The target is a FeoA-like domain protein from Bacillota, part of a family associated with ferrous iron transport. The antibody Fv studied here covers a site made of a short strand and the helices and loops around it. All structures and effects come from computational prediction, and none has been confirmed by experiment.

Target sequence: MALTKLGPGKNCRIKKINAGMMATKRLYEMGLNTGSKIKVVKNDIGPVIVSIYGNKIALGRGLAEKIIVVN

Starting Fv: VH: EVQLVESGGGLVQPGGSLRLSCAASGFTLSSYYMNWVRQAPGKGLEWVGQISSEIDDSTTHYAESVKGRFTISRDDSKNSLYLQMNSLKTEDTAVYYCARRADYDEERREYWGQGTTVTVSS VL: DIVMTQTPLSLSVTPGQPASISCKSSQSLVLIIGEGGLNWVLQKPGQSPQRLIYETSNRDSGVPDRFSGSGSGTDFTLKISRVEAEDVGVYYCMQSYRLWTFGQGTKLEIK

Structure prediction before any mutation:
């Protein structure tokens, strides 16, 4: 499911990134790659905020919908 | 090429209803966040509302000034966006634009239609 | 809601001179990965709005390099190093962090 569908407090693992090369590289640099475990901290109107290894990262919703997760 | 063409504007009396259309070509409309923006005569741009992508459950949000009176919808078979305007007020007189939010992966282009004029007057 | 406040609301500039427009947001616009942030939109006379600058400082394709954006947090600036006749119109700052919110607009005229 797309990351934007996962509510606050939910844990998930990145299954696939359906983004272009530059966006995917940017996500990888932040530690957001296939297999990464993340927690959704906030998902309302604005950016999706996730936690990975204790760090919070804000993701634009259009990019977040291209991140496919399993929970 | 990406194009957005608004239509359905016209003259309507206060309390009336009108439905605006935004025909999209060159992209799949349901894959994008779409916005309605209006501009009253001689005034600045005012955001009206947004519909999210189908993947983000097509969630709608509205400016307080139109909440409860305006409804944004999408018809995927016609690749068209709609703004249903009910209980119209003279303050709703404006040129109405549809606009596509930029995608992070592409050239990050934001597209605007030409606008359609709504006049609310007795 | 995030409120955007522009200054000045009107600007009259001799051709070839610089211009500067300030935009302040009611909330800090934090860095995000992906789309969203502080944008500058130009509406030339008789035309639809067109974005010039996205994510504070990035020019859209075809925008001349005399336009530059800067700022962070709540304070943002658009600068035109040398104003040309084709630059006339109304400039809006717009946040796209949470929905869209426009500033009041700054009308740029040539004197």
């Amino acid at each position: 499911m797309a990351l934007t569908k996962l509510g606050p407090g939910k844990n998930c693992r990145i299954k696939k990134i359906n983004a272009g090369m530059m966006a995917t590289k940017r996500l990888y640099e932040m530690g957001l790659n296939t297999g990464s475990k993340i927690k959704v901290v906030k998902n309302d109107i604005g950016p999706v905020i996730v936690s990975i290894y204790g760090n919070k990262i804000a993701l634009g919703r259009g990019l977040a919908e291209k991140i496919i997760v399993v929970n | 090429e990406v194009q957005l063409v608004e239509s359905g504007g016209g003259l309507v009396q206060p309390g009336g209803s009108l439905r605006l259309s935004c025909a999209a070509s060159g992209f799949t409309l349901s894959s994008y966040y779409m916005n309605w923006v209006r501009q009253a005569p001689g005034k600045g741009l005012e955001w009206v509302g947004q519909i999210s992508s189908e993947i983000d459950d097509s969630t709608t949000h509205y400016a307080e000034s139109v909440k409860g009176r305006f409804t944004i919808s999408r018809d995927d078979s016609k690749n068209s966006l709609y703004l249903q305007m009910n209980s119209l007020k003279t303050e709703d007189t404006a040129v109405y634009y549809c606009a596509r939010r930029a995608d992070y992966d592409e050239e990050r282009r934001e597209y605007w239609g030409q606008g359609t004029t709504v006049t609310v007057s007795s | 809601d995030i409120v955007m406040t522009q200054t000045p609301l009107s600007l009259s500039v001799t051709p070839g001179q610089p211009a500067s427009i300030s935009c302040k947001s009611s909330q800090s616009l934090v860095l995000i990965i992906g789309e969203g942030g502080l944008n500058w939109v130009l509406q030339k006379p008789g035309q639809s709005p067109q974005r010039l600058i996205y994510e504070t400082s990035n020019r859209d394709s075809g925008v001349p390099d005399r336009f530059s954006g800067s700022g962070s947090g709540t304070d943002f600036t658009l600068k035109i190093s040398r104003v040309e006749a084709e630059d006339v119109g109304v400039y809006y700052c717009m946040q796209s962090y949470r929905l869209w919110t426009f500033g009041q607009g700054t009308k740029l005229e040539i004197k």

Numbering is sequential along each chain and follows no antibody scheme. Binder residues are marked VH or VL, and unmarked residues belong to the target.

Round 1 tests VL Arg98Asn in CDR-L3, where the arginine forms a salt bridge with Asp44 but lies near the like charge of Lys42. Predicted binding is unchanged, and the start remains the running best. The asparagine rests against Gly46; losing an attraction and a repulsion together may cancel out.

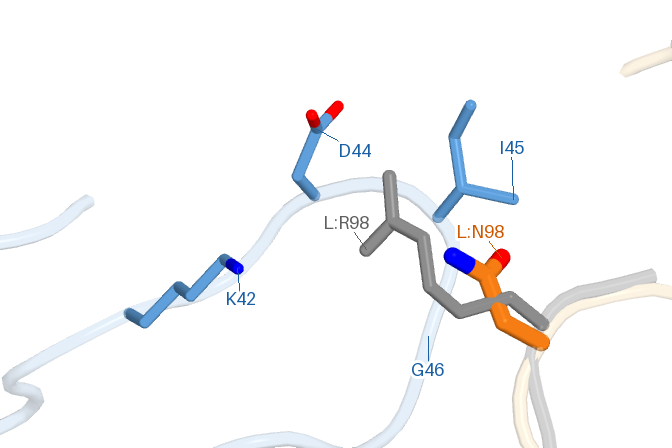
VL Arg98Asn near Lys42, Asp44 and Gly46, with the old side chain gray, the new one orange and target residues blue. The close-ups each come from a single predicted structure, whose polar contacts are dashed; a bond that most other predictions lack is treated as absent in the text.

In round 2, VH Asp57Gly removes a CDR-H2 side chain that pairs with Lys5. The predicted effect is neutral, and the mutation is set aside. Glycine makes no lasting contact, suggesting that this salt bridge contributes little.

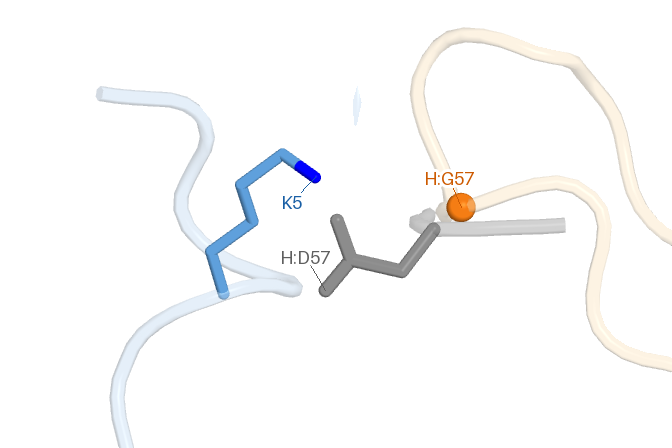
VH Asp57Gly beside target Lys5.

Round 3 introduces VL Glu35Leu in CDR-L1. The glutamate lies against Gly60 and Gly62 and hydrogen-bonds to the Gly62 backbone. Computed binding goes down. The variant cannot be placed reliably on the target, but leucine's inability to accept that hydrogen bond is a plausible cause.

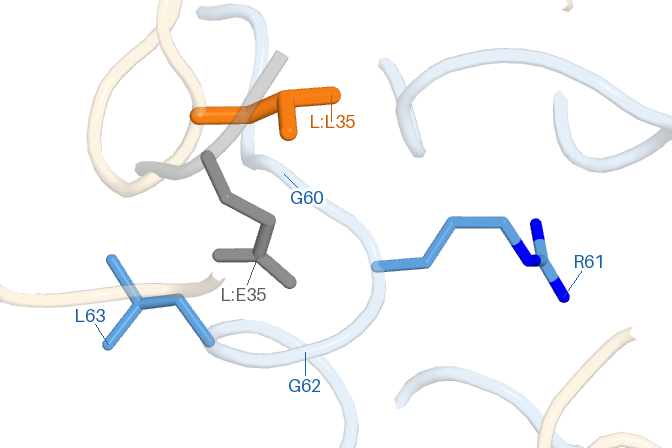
VL Glu35Leu with target Gly60, Arg61, Gly62 and Leu63.

Round 4 makes VH Ser58Asp at a CDR-H2 position with no persistent target contact. Predicted binding stays level, so the running best stands. The aspartate also fails to engage the target, which probably explains the result.

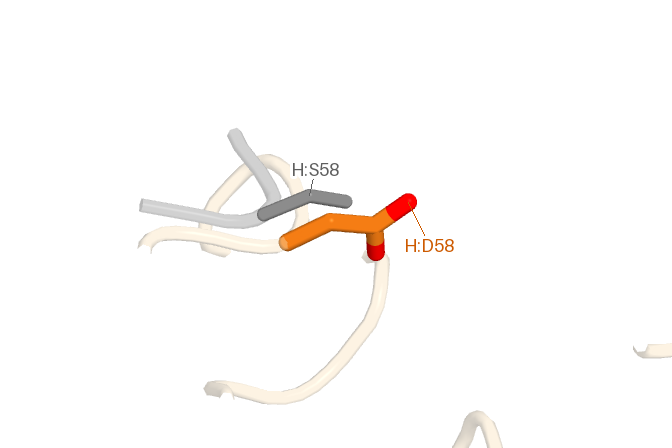
VH Ser58Asp, with no target residue close enough to show.

Round 5 combines VH Ser53Lys + VH Tyr104Val. The CDR-H2 serine hydrogen-bonds to Glu65, and the CDR-H3 tyrosine packs against Ala23 and Leu63. The pair comes out behind in the prediction, with no dependable binding geometry. Valine may be too short to span the two helices, or lysine too long for the serine's place; the effects cannot be separated.

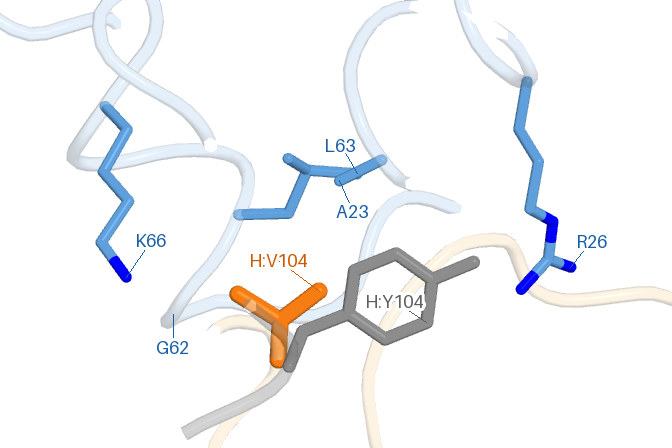
VH Tyr104Val among target Ala23, Arg26 and Leu63.

In round 6, VH Ile55Arg replaces a CDR-H2 residue that leans on Glu65. Computed binding holds steady, and the mutation is not kept. Arginine touches the same glutamate without forming a salt bridge, so its charge apparently adds little.

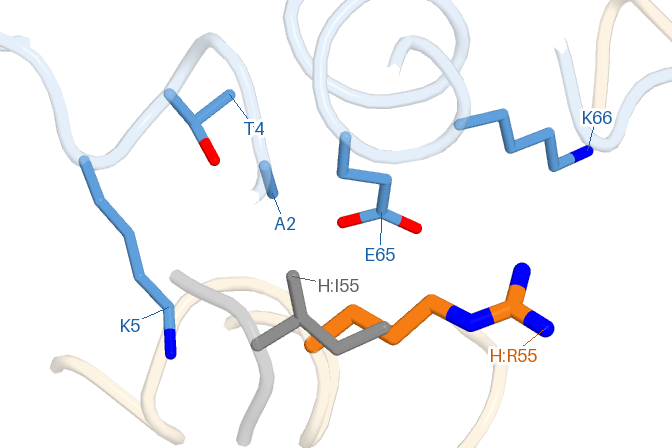
VH Ile55Arg near target Thr4, Lys5 and Glu65.

Round 7 tests VL Arg98Glu, reversing the charge that pairs with Asp44 and sits near Lys42. Predicted binding is greatly improved, and this variant becomes the running best. The glutamate packs against Ile45 and Gly46. CDR-L1 contacts also shift: VL Leu31 gains Pro47, Ala58 and Leu59, while VL Ile32 loses Pro47 and VL Ile33 loses Ile57. Since asparagine is neutral here, removing the arginine seems insufficient. The acid may suit nearby Lys42, although no salt bridge appears, or help the neighbouring loop settle.

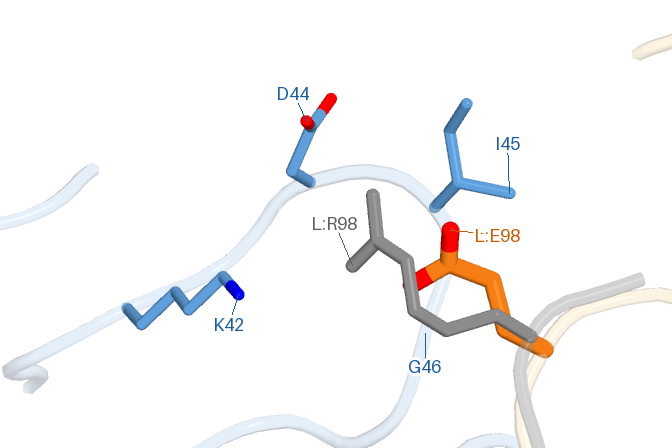
VL Arg98Glu with target Lys42, Asp44, Ile45 and Gly46.

Round 8 applies VH Tyr33Gln + VH Asp103Trp. The CDR-H1 tyrosine only grazes Arg61 and Glu65, while the CDR-H3 aspartate forms a salt bridge with Lys66. The predicted effect is negative. Glutamine makes no stable contact, and tryptophan lies across Gly62, Leu63 and Lys66. VH Asp105 also loses its bridge to Lys66, and VL Leu31 loses packing against Pro47 and Ala58. The added bulk probably fails to repay the lost charge pairs, though either mutation could contribute.

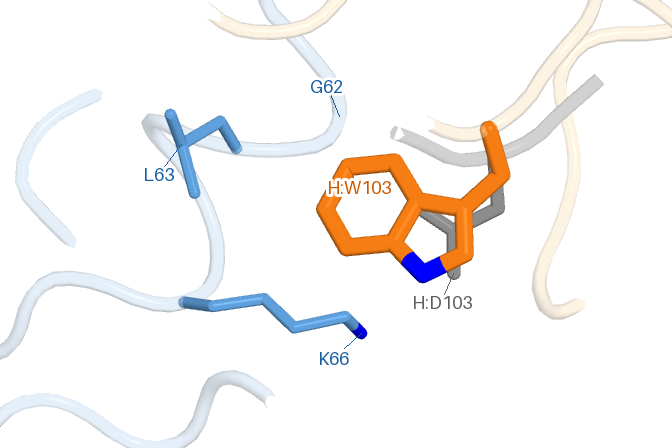
VH Asp103Trp against target Gly62, Leu63 and Lys66.

Round 9 pairs VH Tyr104Trp + VL Leu31Thr. The tyrosine contacts Met22, Ala23 and Leu63 and hydrogen-bonds to Arg26; the CDR-L1 leucine covers Pro47 and Ala58 through Gly60. Together they are predicted to destabilize the complex. Tryptophan touches Ala23, Arg26 and Leu63 without the hydrogen bond, threonine scarcely reaches Ala58, and VL Ile32 loses its backbone bond to Ala58. A looser hold on the strand may matter, but neither mutation is tested alone.

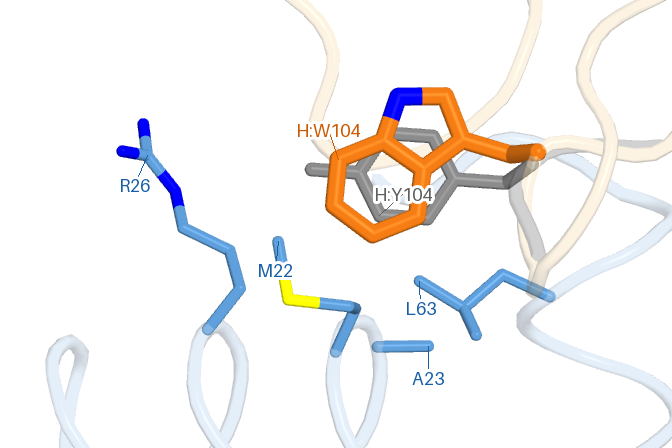
VH Tyr104Trp with target Met22, Ala23, Arg26 and Leu63.

Round 10 tests VH Asp57Tyr + VL Ile33Phe. The aspartate pairs with Lys5. The CDR-L1 isoleucine nestles among Arg26, Leu27, Leu59 and Leu63, its backbone bonded to those of Ala58 and Gly60. Computed binding goes down sharply. Tyrosine rests on Lys5 and phenylalanine keeps the isoleucine's contacts, but the VL Ile32 backbone bond to Ala58, the VL Glu35 contact with Gly60 and the VH Asp105 bridge to Lys66 disappear. Because VH Asp57 is dispensable in round 2, crowding by phenylalanine is a reasonable suspect, although the tyrosine cannot be excluded.

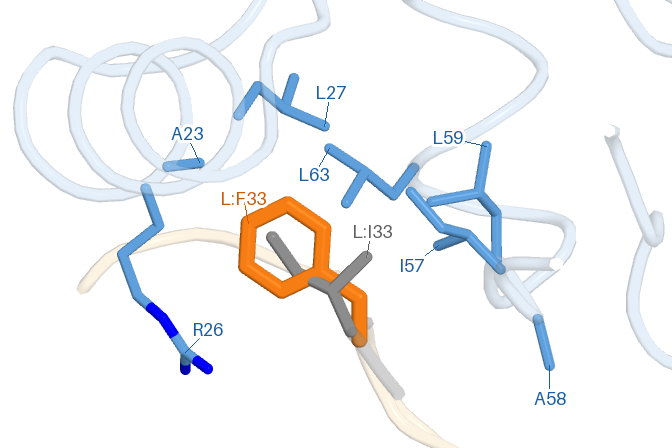
VL Ile33Phe among target Arg26, Leu27, Leu59 and Leu63.

In round 11, VL Glu35Ser shortens a side chain that now hydrogen-bonds to the backbone of Arg61, Gly62 and Leu63. Predicted binding is strongly reduced, and the variant's placement is uncertain. The glutamate probably caps the start of this helix, where exposed backbone NH groups favor a negative charge. That would fit both substitutions, since serine lacks the reach and charge and leucine has no polar group.

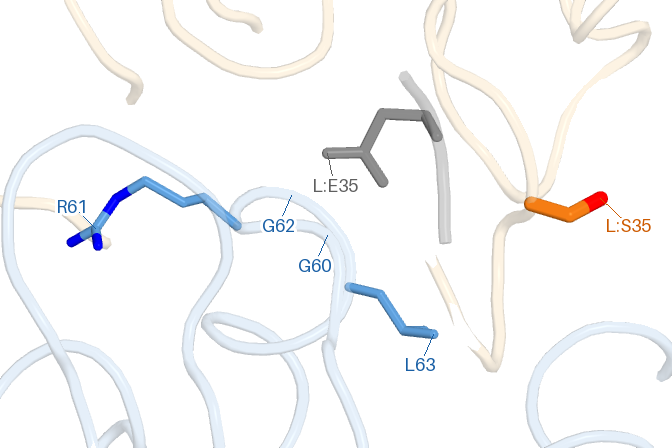
VL Glu35Ser, laid onto the earlier design's pose, beside target Gly60 through Leu63.

Round 12 combines VH Asp105Met + VL Leu99Trp. The CDR-H3 aspartate bonds to the Gly20 backbone and pairs with Lys66, while the CDR-L3 leucine touches Ile45. This variant comes out far behind in the prediction and yields no trustworthy arrangement of the complex. Methionine cannot reproduce the polar contacts and tryptophan may crowd Ile45, but their shares of the loss are unknown.

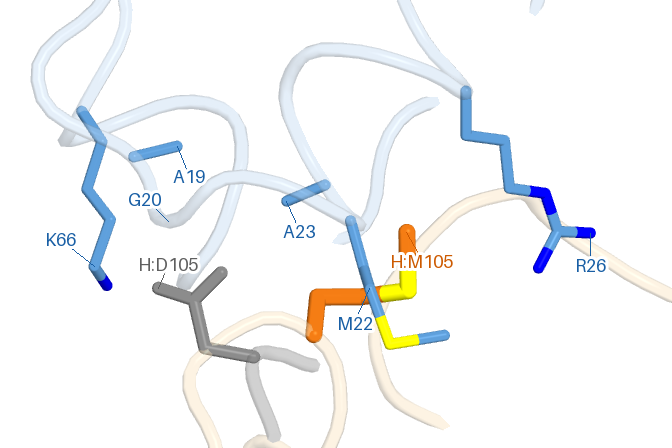
VH Asp105Met near target Ala19, Gly20 and Lys66.

Round 13 makes VL Leu31Val + VL Ile32Val. The leucine covers Pro47 and Ala58 through Gly60; the isoleucine contacts Ile57 and Ala58 and shares a backbone hydrogen bond with the latter. Computed binding goes up, and both mutations join the running best. VL Val32 preserves its predecessor's contacts, whereas VL Val31 only brushes the leucine's partners. The contacts do not explain the gain, though valine's preference for an extended backbone might help pairing with the strand.

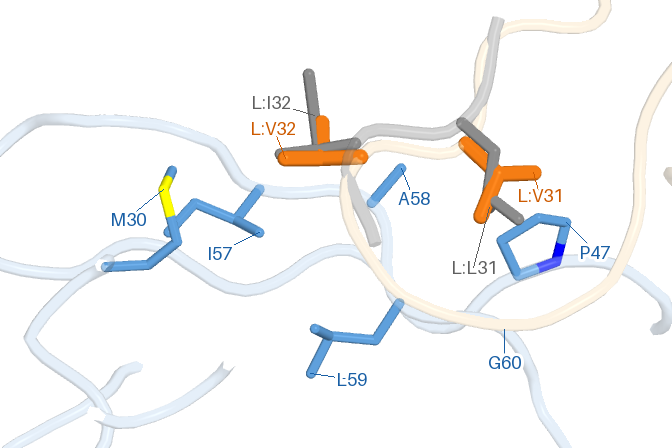
VL Leu31Val + VL Ile32Val along target Pro47, Ile57, Ala58 and Leu59.

Round 14 introduces VH Glu107Asp at a CDR-H3 position without steady contact with the target. The predicted effect is positive, and the mutation is carried forward. The aspartate likewise stays off the target, while VH Asp105 gains packing against Lys66. An indirect effect on loop shape is possible.

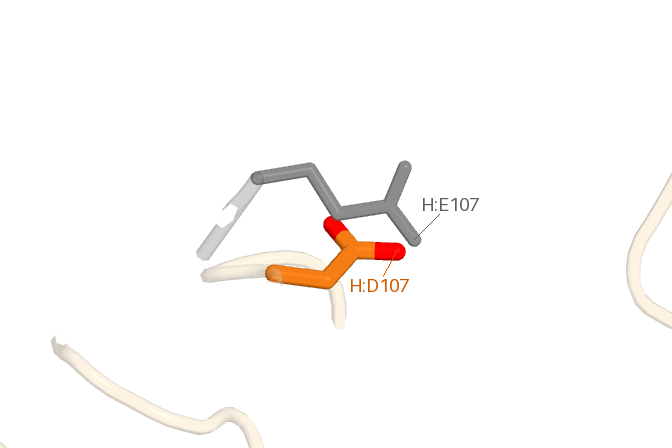
VH Glu107Asp, with no target residue near enough to draw.

Round 15 tests VH Tyr104Met + VL Glu98Asn. The tyrosine lies against Met22, Ala23 and Leu63, and the glutamate against Ile45 and Gly46, close to the like charge of Asp44. The pair is predicted to destabilize the complex severely, leaving no reliable structure to inspect. Rounds 1 and 7 suggest that asparagine forfeits the glutamate's advantage, and losing the aromatic ring may add to the cost.

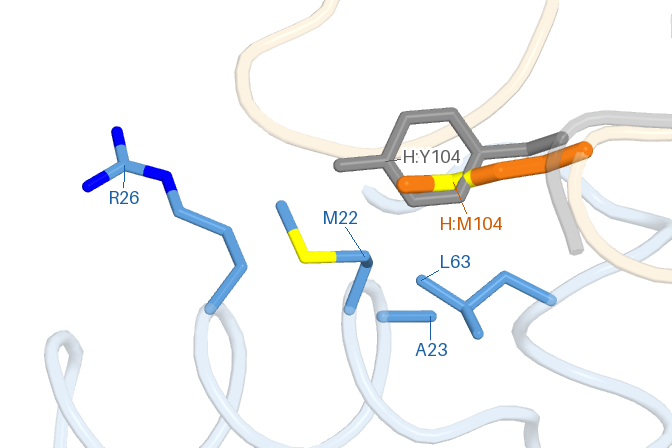
VH Tyr104Met with target Met22, Ala23, Arg26 and Leu63.

The best design overall is that of round 14, carrying VH Glu107Asp + VL Leu31Val + VL Ile32Val + VL Arg98Glu. It comes out far ahead of the start in the prediction, with a confidently modelled interface.

Final Fv: VH: EVQLVESGGGLVQPGGSLRLSCAASGFTLSSYYMNWVRQAPGKGLEWVGQISSEIDDSTTHYAESVKGRFTISRDDSKNSLYLQMNSLKTEDTAVYYCARRADYDEDRREYWGQGTTVTVSS VL: DIVMTQTPLSLSVTPGQPASISCKSSQSLVVVIGEGGLNWVLQKPGQSPQRLIYETSNRDSGVPDRFSGSGSGTDFTLKISRVEAEDVGVYYCMQSYELWTFGQGTKLEIK

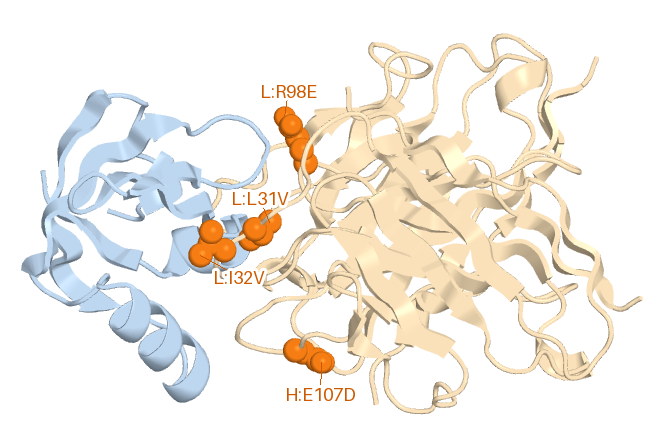
The final complex, with the target pale blue, the binder pale orange and side chains that differ from the start as orange spheres.

Against this target, the predictions favor a CDR-L1 that pairs its backbone with Ala58 and Gly60, using valines at VL 31 and 32 and an isoleucine at VL 33 to fill the hydrophobic patch around Leu27, Leu59 and Leu63. Single mutations support glutamate at VL 35 for the helix backbone, glutamate at VL 98 beside Ile45 and Gly46, and aspartate at VH 107 away from direct contact. Paired mutations suggest, less firmly, keeping VH Tyr104 between the helices, VH Asp103 and VH Asp105 around Lys66, VH Ser53 and VH Tyr33 near Glu65, and VL Leu99 on Ile45. VH 55, 57 and 58 tolerate the single mutations tried without benefit. The predictions disfavor replacing VL Glu35, and also combinations that remove an acid facing Lys66 or put larger aromatic side chains into the interface.